# Mutating an antibody Fv against a helix-turn-helix regulator

The target is a helix-turn-helix transcriptional regulator from *Vibrio parahaemolyticus*.

Target sequence: MELSKPTKLLATGKVLELLGVSRSSLDKLGQDGKFPKPLRVVKNRNSWPDSEVRMMILVFSSDASDDVIKSKVKEIEEARKGLI

Starting Fv, numbered sequentially along each chain: VH: EVQLQQSGAEIVRSGASVKLSCAASGFTITIYLMHWVKQRPEQGLEWIGWIFAGEDVTAYAPKFQGKATMTADTSSNTAYLQLSRLTSEDTAVYFCNGRRRLPSGNLKDYWGQGTTLTVSS VL: DVLMTQTPLSLPVSLGDQASISCRSSQSLLHSDGYSYLEWYLQKPGQSPKLLIYKVSNRFSGVPDRFSGSGSGTDFTLKISRVEAEDLGVYYCFQKSGSLRTFGGGTKLEIK

Folding the sequences together gives this model.
Amino acid sequence: MELSKPTKLLATGKVLELLGVSRSSLDKLGQDGKFPKPLRVVKNRNSWPDSEVRMMILVFSSDASDDVIKSKVKEIEEARKGLI
Amino acid sequence: EVQLQQSGAEIVRSGASVKLSCAASGFTITIYLMHWVKQRPEQGLEWIGWIFAGEDVTAYAPKFQGKATMTADTSSNTAYLQLSRLTSEDTAVYFCNGRRRLPSGNLKDYWGQGTTLTVSS
Amino acid sequence: DVLMTQTPLSLPVSLGDQASISCRSSQSLLHSDGYSYLEWYLQKPGQSPKLLIYKVSNRFSGVPDRFSGSGSGTDFTLKISRVEAEDLGVYYCFQKSGSLRTFGGGTKLEIK
């Protein structure tokens, strides 16, 4: 078994670039439960683990329904509780 | 401009192995599903599998389990298909395909030009 | 495995004709989300396959509106309202239900 790359925290700008969406579209995805909520390590600075962003890219690319997308987001956010 | 450039034609003896390459430019393979497709002479298309190099995840058609191994090298932005224990059944053109769906619903779908593999006795 | 059967195997046409190609799956392609994940590809001689239609009826970017897809369950159809010379080649249907993918056997669209 091989571990993946070390987790990096991505700022909003990098996430927008990787997803190919506007800031308002990212906010909408988050509001709709279709993208994990950001971590706030520094006040007023949103960040996301890079592995979570890549997992969501995979989920979108798999033609997943909205229900499957939302369920995956819940899984990701629940997994964070185990790490904190 | 996006391009998938596949390696050149190969002639390989039965029983050997071969490794075919698919080099991407204009996008990063770590955020695309990279598919491989086989086409035998005078026959249709067969899906081999996909690799998502960003998370080292793969899926293979049952027929190709044990026959095909998909890998990627993120530093060279290249996907690979290794075929083992070659037989005449492996003589075919092999295509790579990069596919991604954006959150907007837009699809990105790019094909390489294909690599001809000939397995000799 | 989901088997995909295309008919006819060969479809000779005159330019300007309507063409209709059938694809049948061995089991329903209807996903629990209410969509069927069925695509159509065109492969012109000497070229790689190109996506035409996804999710039964959605045209891929740059595909002319003379191409239309329809169907449900196990029976799907690709129609070309007015065949042009650039449309000639082999058409494949492709299913994406579950974790596996399967192509149909192909239909060659050619001039009479």

All structures and binding outcomes described here are computed rather than measured.

## 1. VL Y37L

VL Tyr37 rests against target Asp63 and hydrogen-bonds to its backbone. With leucine, predicted binding is greatly improved, and this becomes the working design. Leu37 keeps the packing without the hydrogen bond, suggesting that a smaller side chain fits better here.

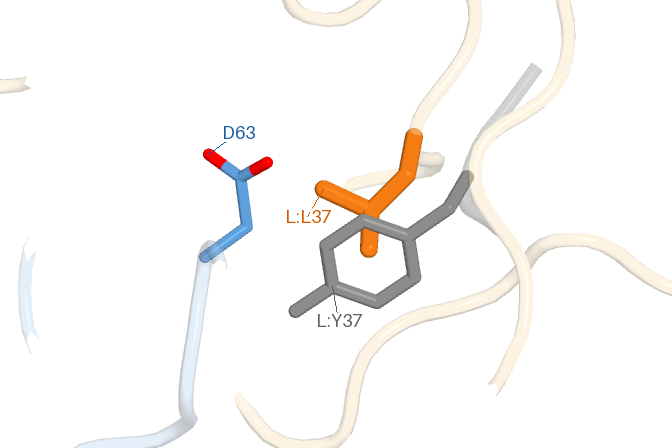
VL Y37L beside target Asp63, with the old side chain gray, the new one orange and the target blue. Only one of the repeated predictions is pictured each time, with dashes for its possible hydrogen bonds; the discussion ignores those that don't recur across predictions.

## 2. VH R101N and VL H31D

VH Arg101 forms a salt bridge with target Asp63 and a backbone hydrogen bond to Ser61; VL His31 touches target Ser65. The calculation favors the pair, and both are kept. Asn101 hydrogen-bonds to Asp63 and the backbone of target Phe60 and Ser61, while Asp31 still touches Ser65. VL Arg101 now pairs with Asp63. This polar network may explain the gain, though neither mutation is isolated.

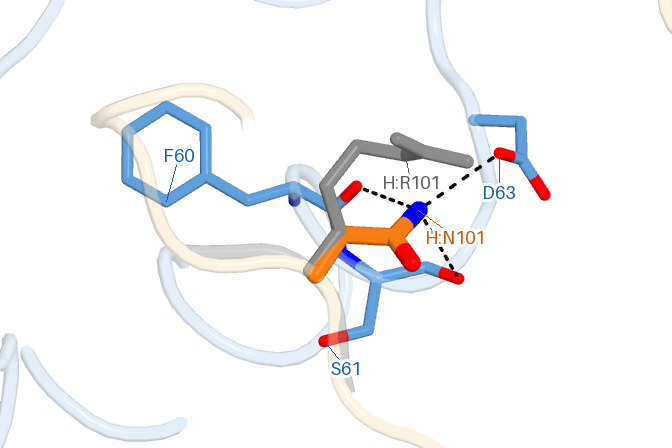
VH R101N with target Phe60, Ser61 and Asp63.

## 3. VH L33F

VH Leu33 lies against target Ser61. Phenylalanine is strongly disfavored by the calculation, so leucine stays. No reliable binding arrangement emerges, possibly because the ring is too bulky to sit against the target helix.

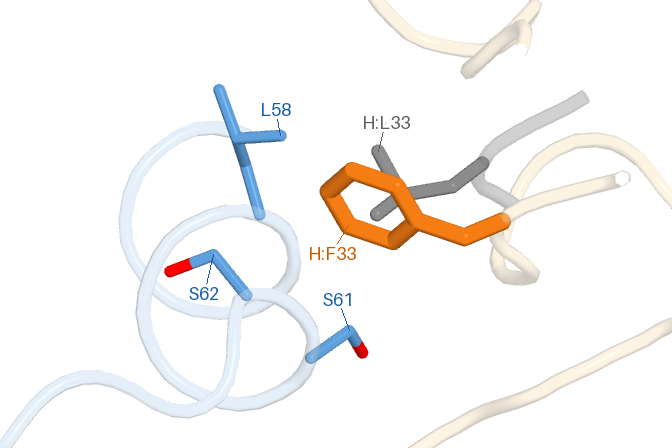
VH L33F with target Leu58, Ser61 and Ser62.

## 4. VH G54E

The backbone of VH Gly54 hydrogen-bonds to target Arg54. Predicted binding is reduced, and the mutation is dropped. Glu54 only grazes Arg54, and neighboring VH Glu55 loses contact with target Ser51 and Met55. A side chain here may unsettle the loop despite offering a complementary charge.

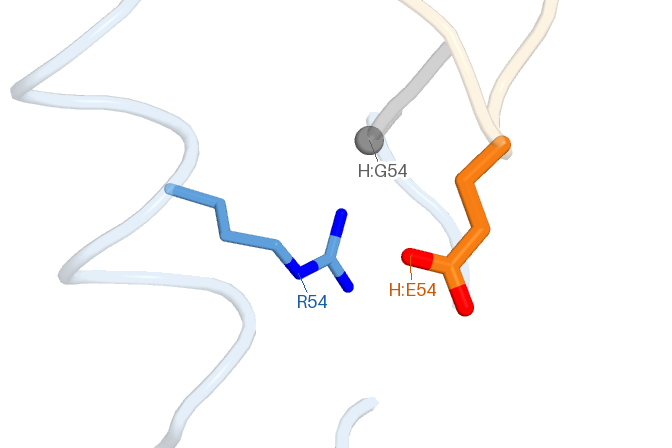
VH G54E beside target Arg54.

## 5. VH I31V/G54D/L102V

VH Ile31 touches target Ile57, VH Gly54 bonds to target Arg54, and VH Leu102 scarcely reaches target Leu19. The combination underperforms in silico and is set aside. Val31 retains Ile57, Asp54 forms salt bridges with target Lys5 and Arg54, and Val102 meets target Leu19, Val21 and Phe60. However, VH Glu55 again loses packing, hinting that replacing the glycine costs more than these contacts return.

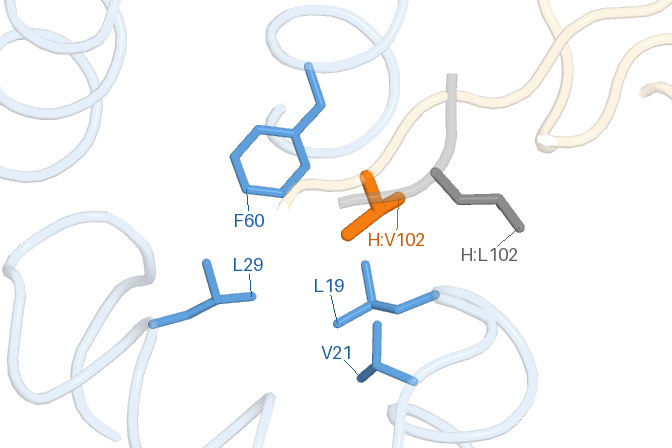
VH L102V with target Leu19, Val21, Leu29 and Phe60.

## 6. VH T30Q/F52V and VL D31Q

VH Thr30 brushes target Arg54, VH Phe52 covers target Arg54, Ile57 and Leu58, and VL Asp31 touches target Ser65. The modelled interface deteriorates sharply, and none is kept. Val52 reaches only Leu58, both glutamines make marginal contact, and VH Gly54 loses its hydrogen bond. Removing the ring from the helix is a plausible cause, although the effects cannot be separated.

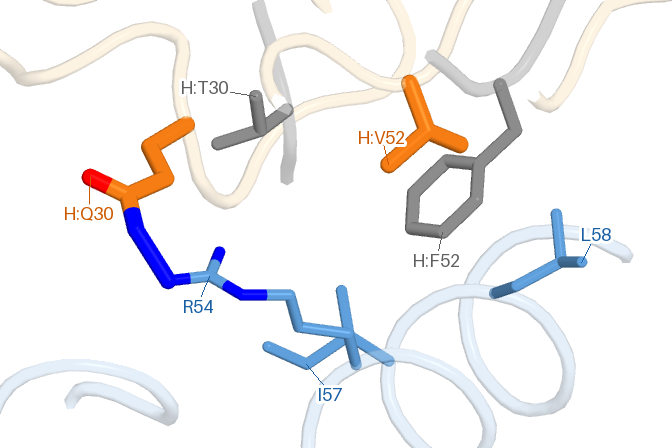
VH T30Q/F52V with target Arg54, Ile57 and Leu58.

## 7. VH T28D/R99N and VL V56A

VH Thr28, VH Arg99 and VL Val56 have no persistent target contact. The variant outperforms the working design in silico, and all three mutations are carried forward. The new residues also stay off the target. VH Thr30 gains a hydrogen bond to target Arg54, which loses its bond to VH Gly54 and its salt bridge with VH Glu55. These contacts do not explain the gain; loop shape or overall charge may contribute.

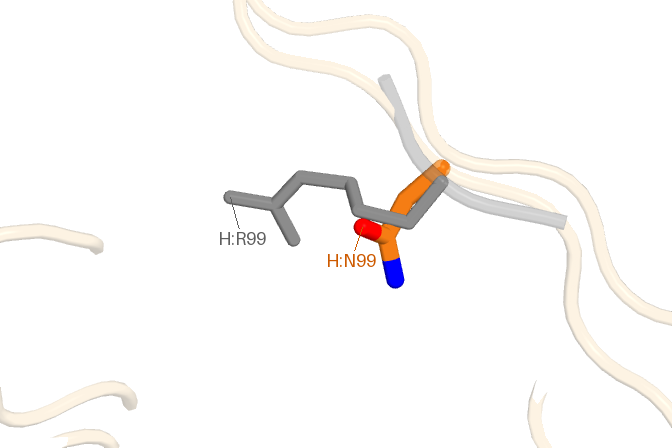
VH R99N, with no target residue near enough to draw.

## 8. VH F52W

VH Phe52 spans target Arg54, Ile57 and Leu58. Tryptophan is predicted to be very harmful and is rejected. The complex cannot be modelled with confidence. Together with the valine variant, this suggests a site sized for phenylalanine.

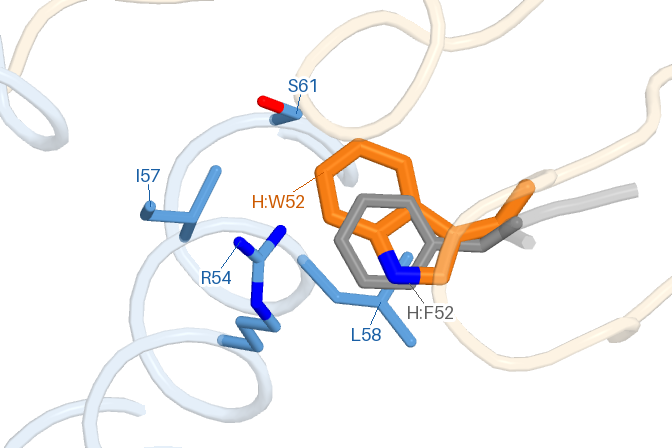
VH F52W with target Arg54, Ile57, Leu58 and Ser61.

## 9. VH N101D and VL K55V/K96R

VH Asn101 hydrogen-bonds to target Ser61 and Asp63; VL Lys55 skims that aspartate and VL Lys96 forms a salt bridge with it. Predicted binding is greatly reduced, so the working design stands. Arg96 preserves the bridge, but Val55 has no steady contact and Asp101 hardly reaches target Phe60 and Ser61. Adding an acid and removing a lysine near Asp63 probably creates repulsion.

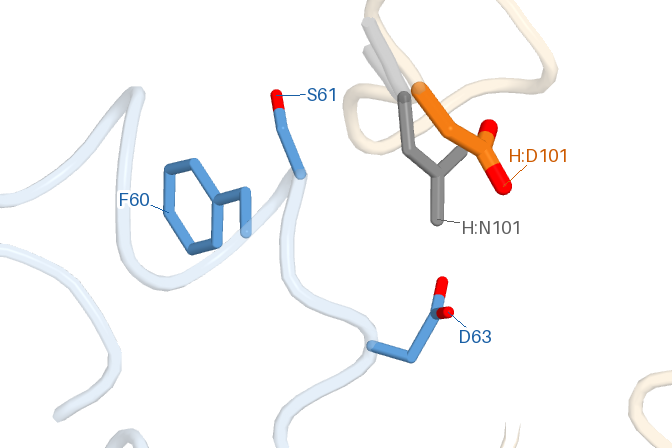
VH N101D with target Phe60, Ser61 and Asp63.

## 10. VL D33T

VL Asp33 contacts target Ser65 and Asp66, hydrogen-bonding to the latter's backbone despite their like charges. The calculation disfavors threonine, and aspartate remains. Thr33 touches only Ser65, so the hold on Asp66 seems worth its electrostatic cost.

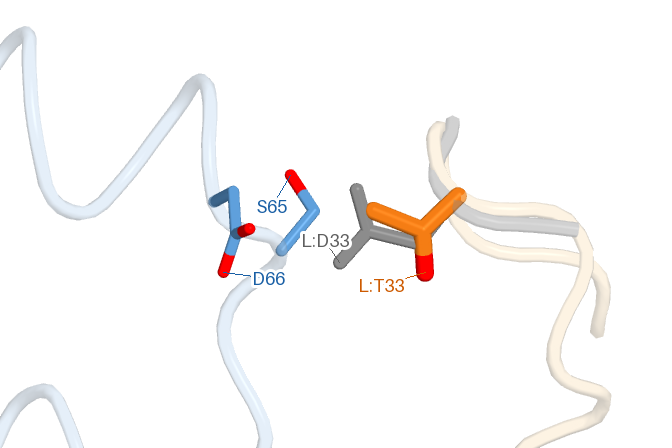
VL D33T with target Ser65 and Asp66.

## 11. VH I31L/R100F

VH Ile31 sits against target Ile57, and VH Arg100 hydrogen-bonds to the backbone of target Leu18. The pair underperforms badly in silico and is discarded. Leu31 shifts to target Leu18 and Arg54, while Phe100 lies on target Leu19 and Ile57. A phenyl ring cannot supply arginine's hydrogen bond, which may underlie the loss.

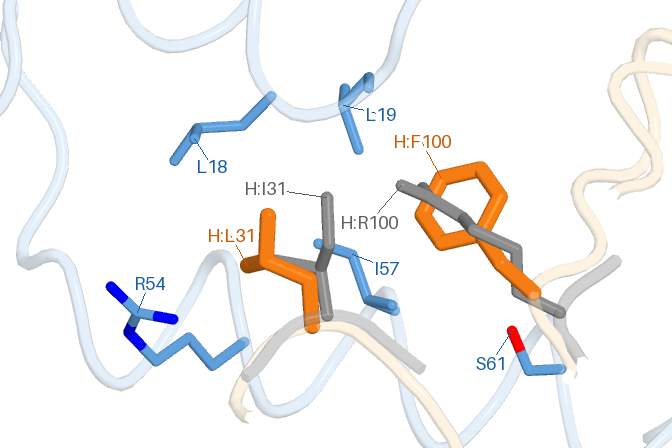
VH I31L/R100F with target Leu18, Leu19, Arg54, Ile57 and Ser61.

## 12. VH I31H/F52W and VL D33E

VH Ile31 and Phe52 share target Ile57, while VL Asp33 engages target Ser65 and Asp66. The modelled interface deteriorates severely, and nothing is retained. The Fv has no dependable placement, so new contacts cannot be assigned. F52W alone had the same effect and may suffice to explain this one.

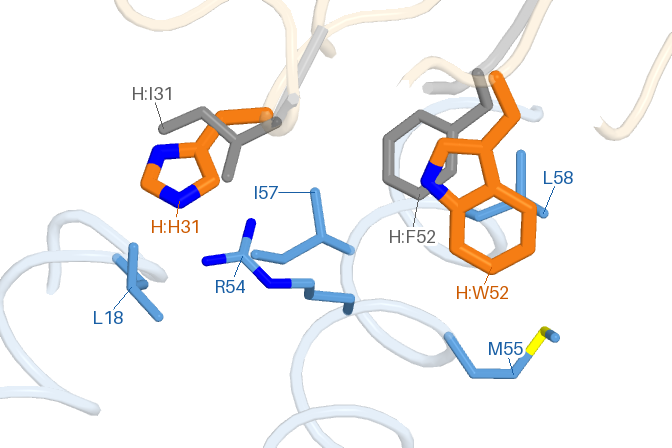
VH I31H/F52W laid onto the working design's pose, with target Leu18, Arg54, Met55, Ile57 and Leu58.

## 13. VH N101Y

VH Asn101 hydrogen-bonds to target Asp63 and, through its backbone, to Ser61. Tyrosine is predicted to be harmful, so asparagine stays. Tyr101 touches both residues and still bonds to Asp63, but the backbone bond disappears. The ring may hold the loop away from the helix.

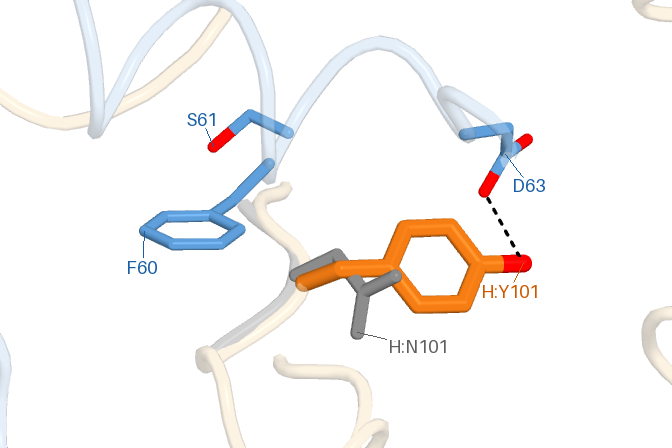
VH N101Y with target Phe60, Ser61 and Asp63.

## 14. VH D56G/R100K

VH Asp56 forms a salt bridge with target Lys5, and VH Arg100 bonds to the backbone of target Leu18. Predicted binding is reduced, and neither mutation is adopted. Lys100 keeps the bond and adds contact with target Ile57, whereas Gly56 loses Lys5. The missing salt bridge is a likely cost, though VH Pro103 also loses target Val21.

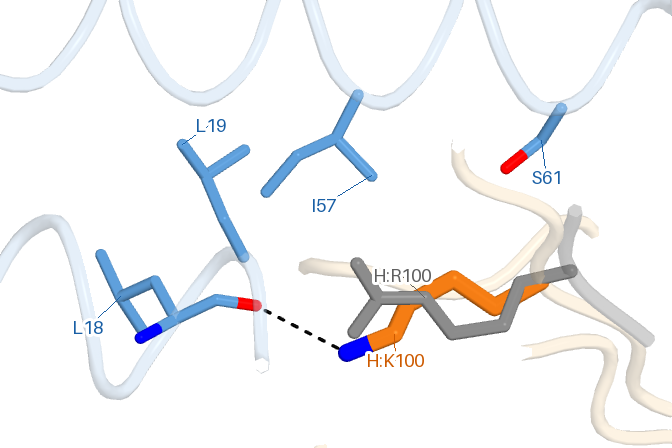
VH R100K with target Leu18, Leu19, Ile57 and Ser61.

## 15. VH I31L and VL R101L

VH Ile31 contacts target Ile57, while VL Arg101 now only brushes target Ser62. Predicted binding is essentially unchanged, and the working design stays as it is. Leu31 moves to target Leu18, and Leu101 makes no lasting contact. Unless their effects cancel, both are tolerated, pointing to R100F as the likelier liability in trial 11.

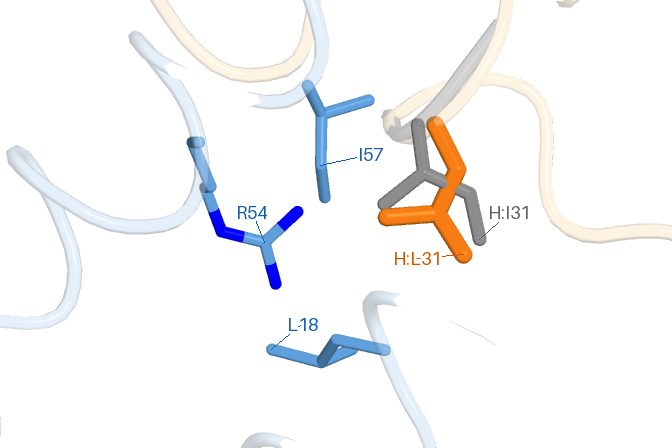
VH I31L with target Leu18, Arg54 and Ile57.

## What the predictions favor

The best design comes from trial 7 and carries VH T28D/R99N/R101N and VL H31D/Y37L/V56A. Its predicted binding is greatly improved over the start, and its interface is modelled with confidence.

Final sequence: VH: EVQLQQSGAEIVRSGASVKLSCAASGFDITIYLMHWVKQRPEQGLEWIGWIFAGEDVTAYAPKFQGKATMTADTSSNTAYLQLSRLTSEDTAVYFCNGNRNLPSGNLKDYWGQGTTLTVSS VL: DVLMTQTPLSLPVSLGDQASISCRSSQSLLDSDGYSLLEWYLQKPGQSPKLLIYKASNRFSGVPDRFSGSGSGTDFTLKISRVEAEDLGVYYCFQKSGSLRTFGGGTKLEIK

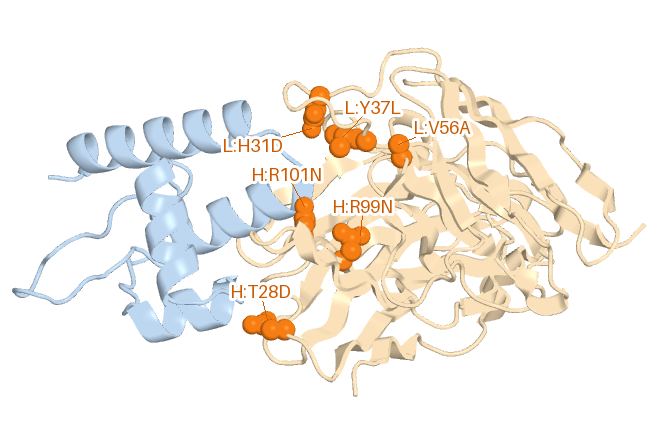
The final complex, with the target pale blue, the binder pale orange and side chains that differ from the start as orange spheres.

On the target helix bearing Arg54, Ile57, Leu58 and Ser61, the predictions favor closely sized hydrophobic residues: phenylalanine at VH 52, leucine at VH 33, and isoleucine or perhaps leucine at VH 31. VH Pro103 covers the patch formed by target Leu19, Val21, Leu29 and Phe60.

Around target Asp63, they favor leucine at VL 37, the only improvement isolated to one mutation, alongside compact, neutral VH Asn101 and positively charged VL Lys96. The preferred design also keeps VH Arg100 and VL Asp33 bonded to the target backbone, and VH Asp56 paired with target Lys5.

The calculations argue against larger side chains at VH 33 or 52, tyrosine at VH 101, threonine at VL 33 and acids in place of VH Gly54. Combined mutations also cast doubt on VH Val52, Phe100 and Asp101. Added contacts alone do not reliably improve predicted binding when existing packing or hydrogen bonds are lost.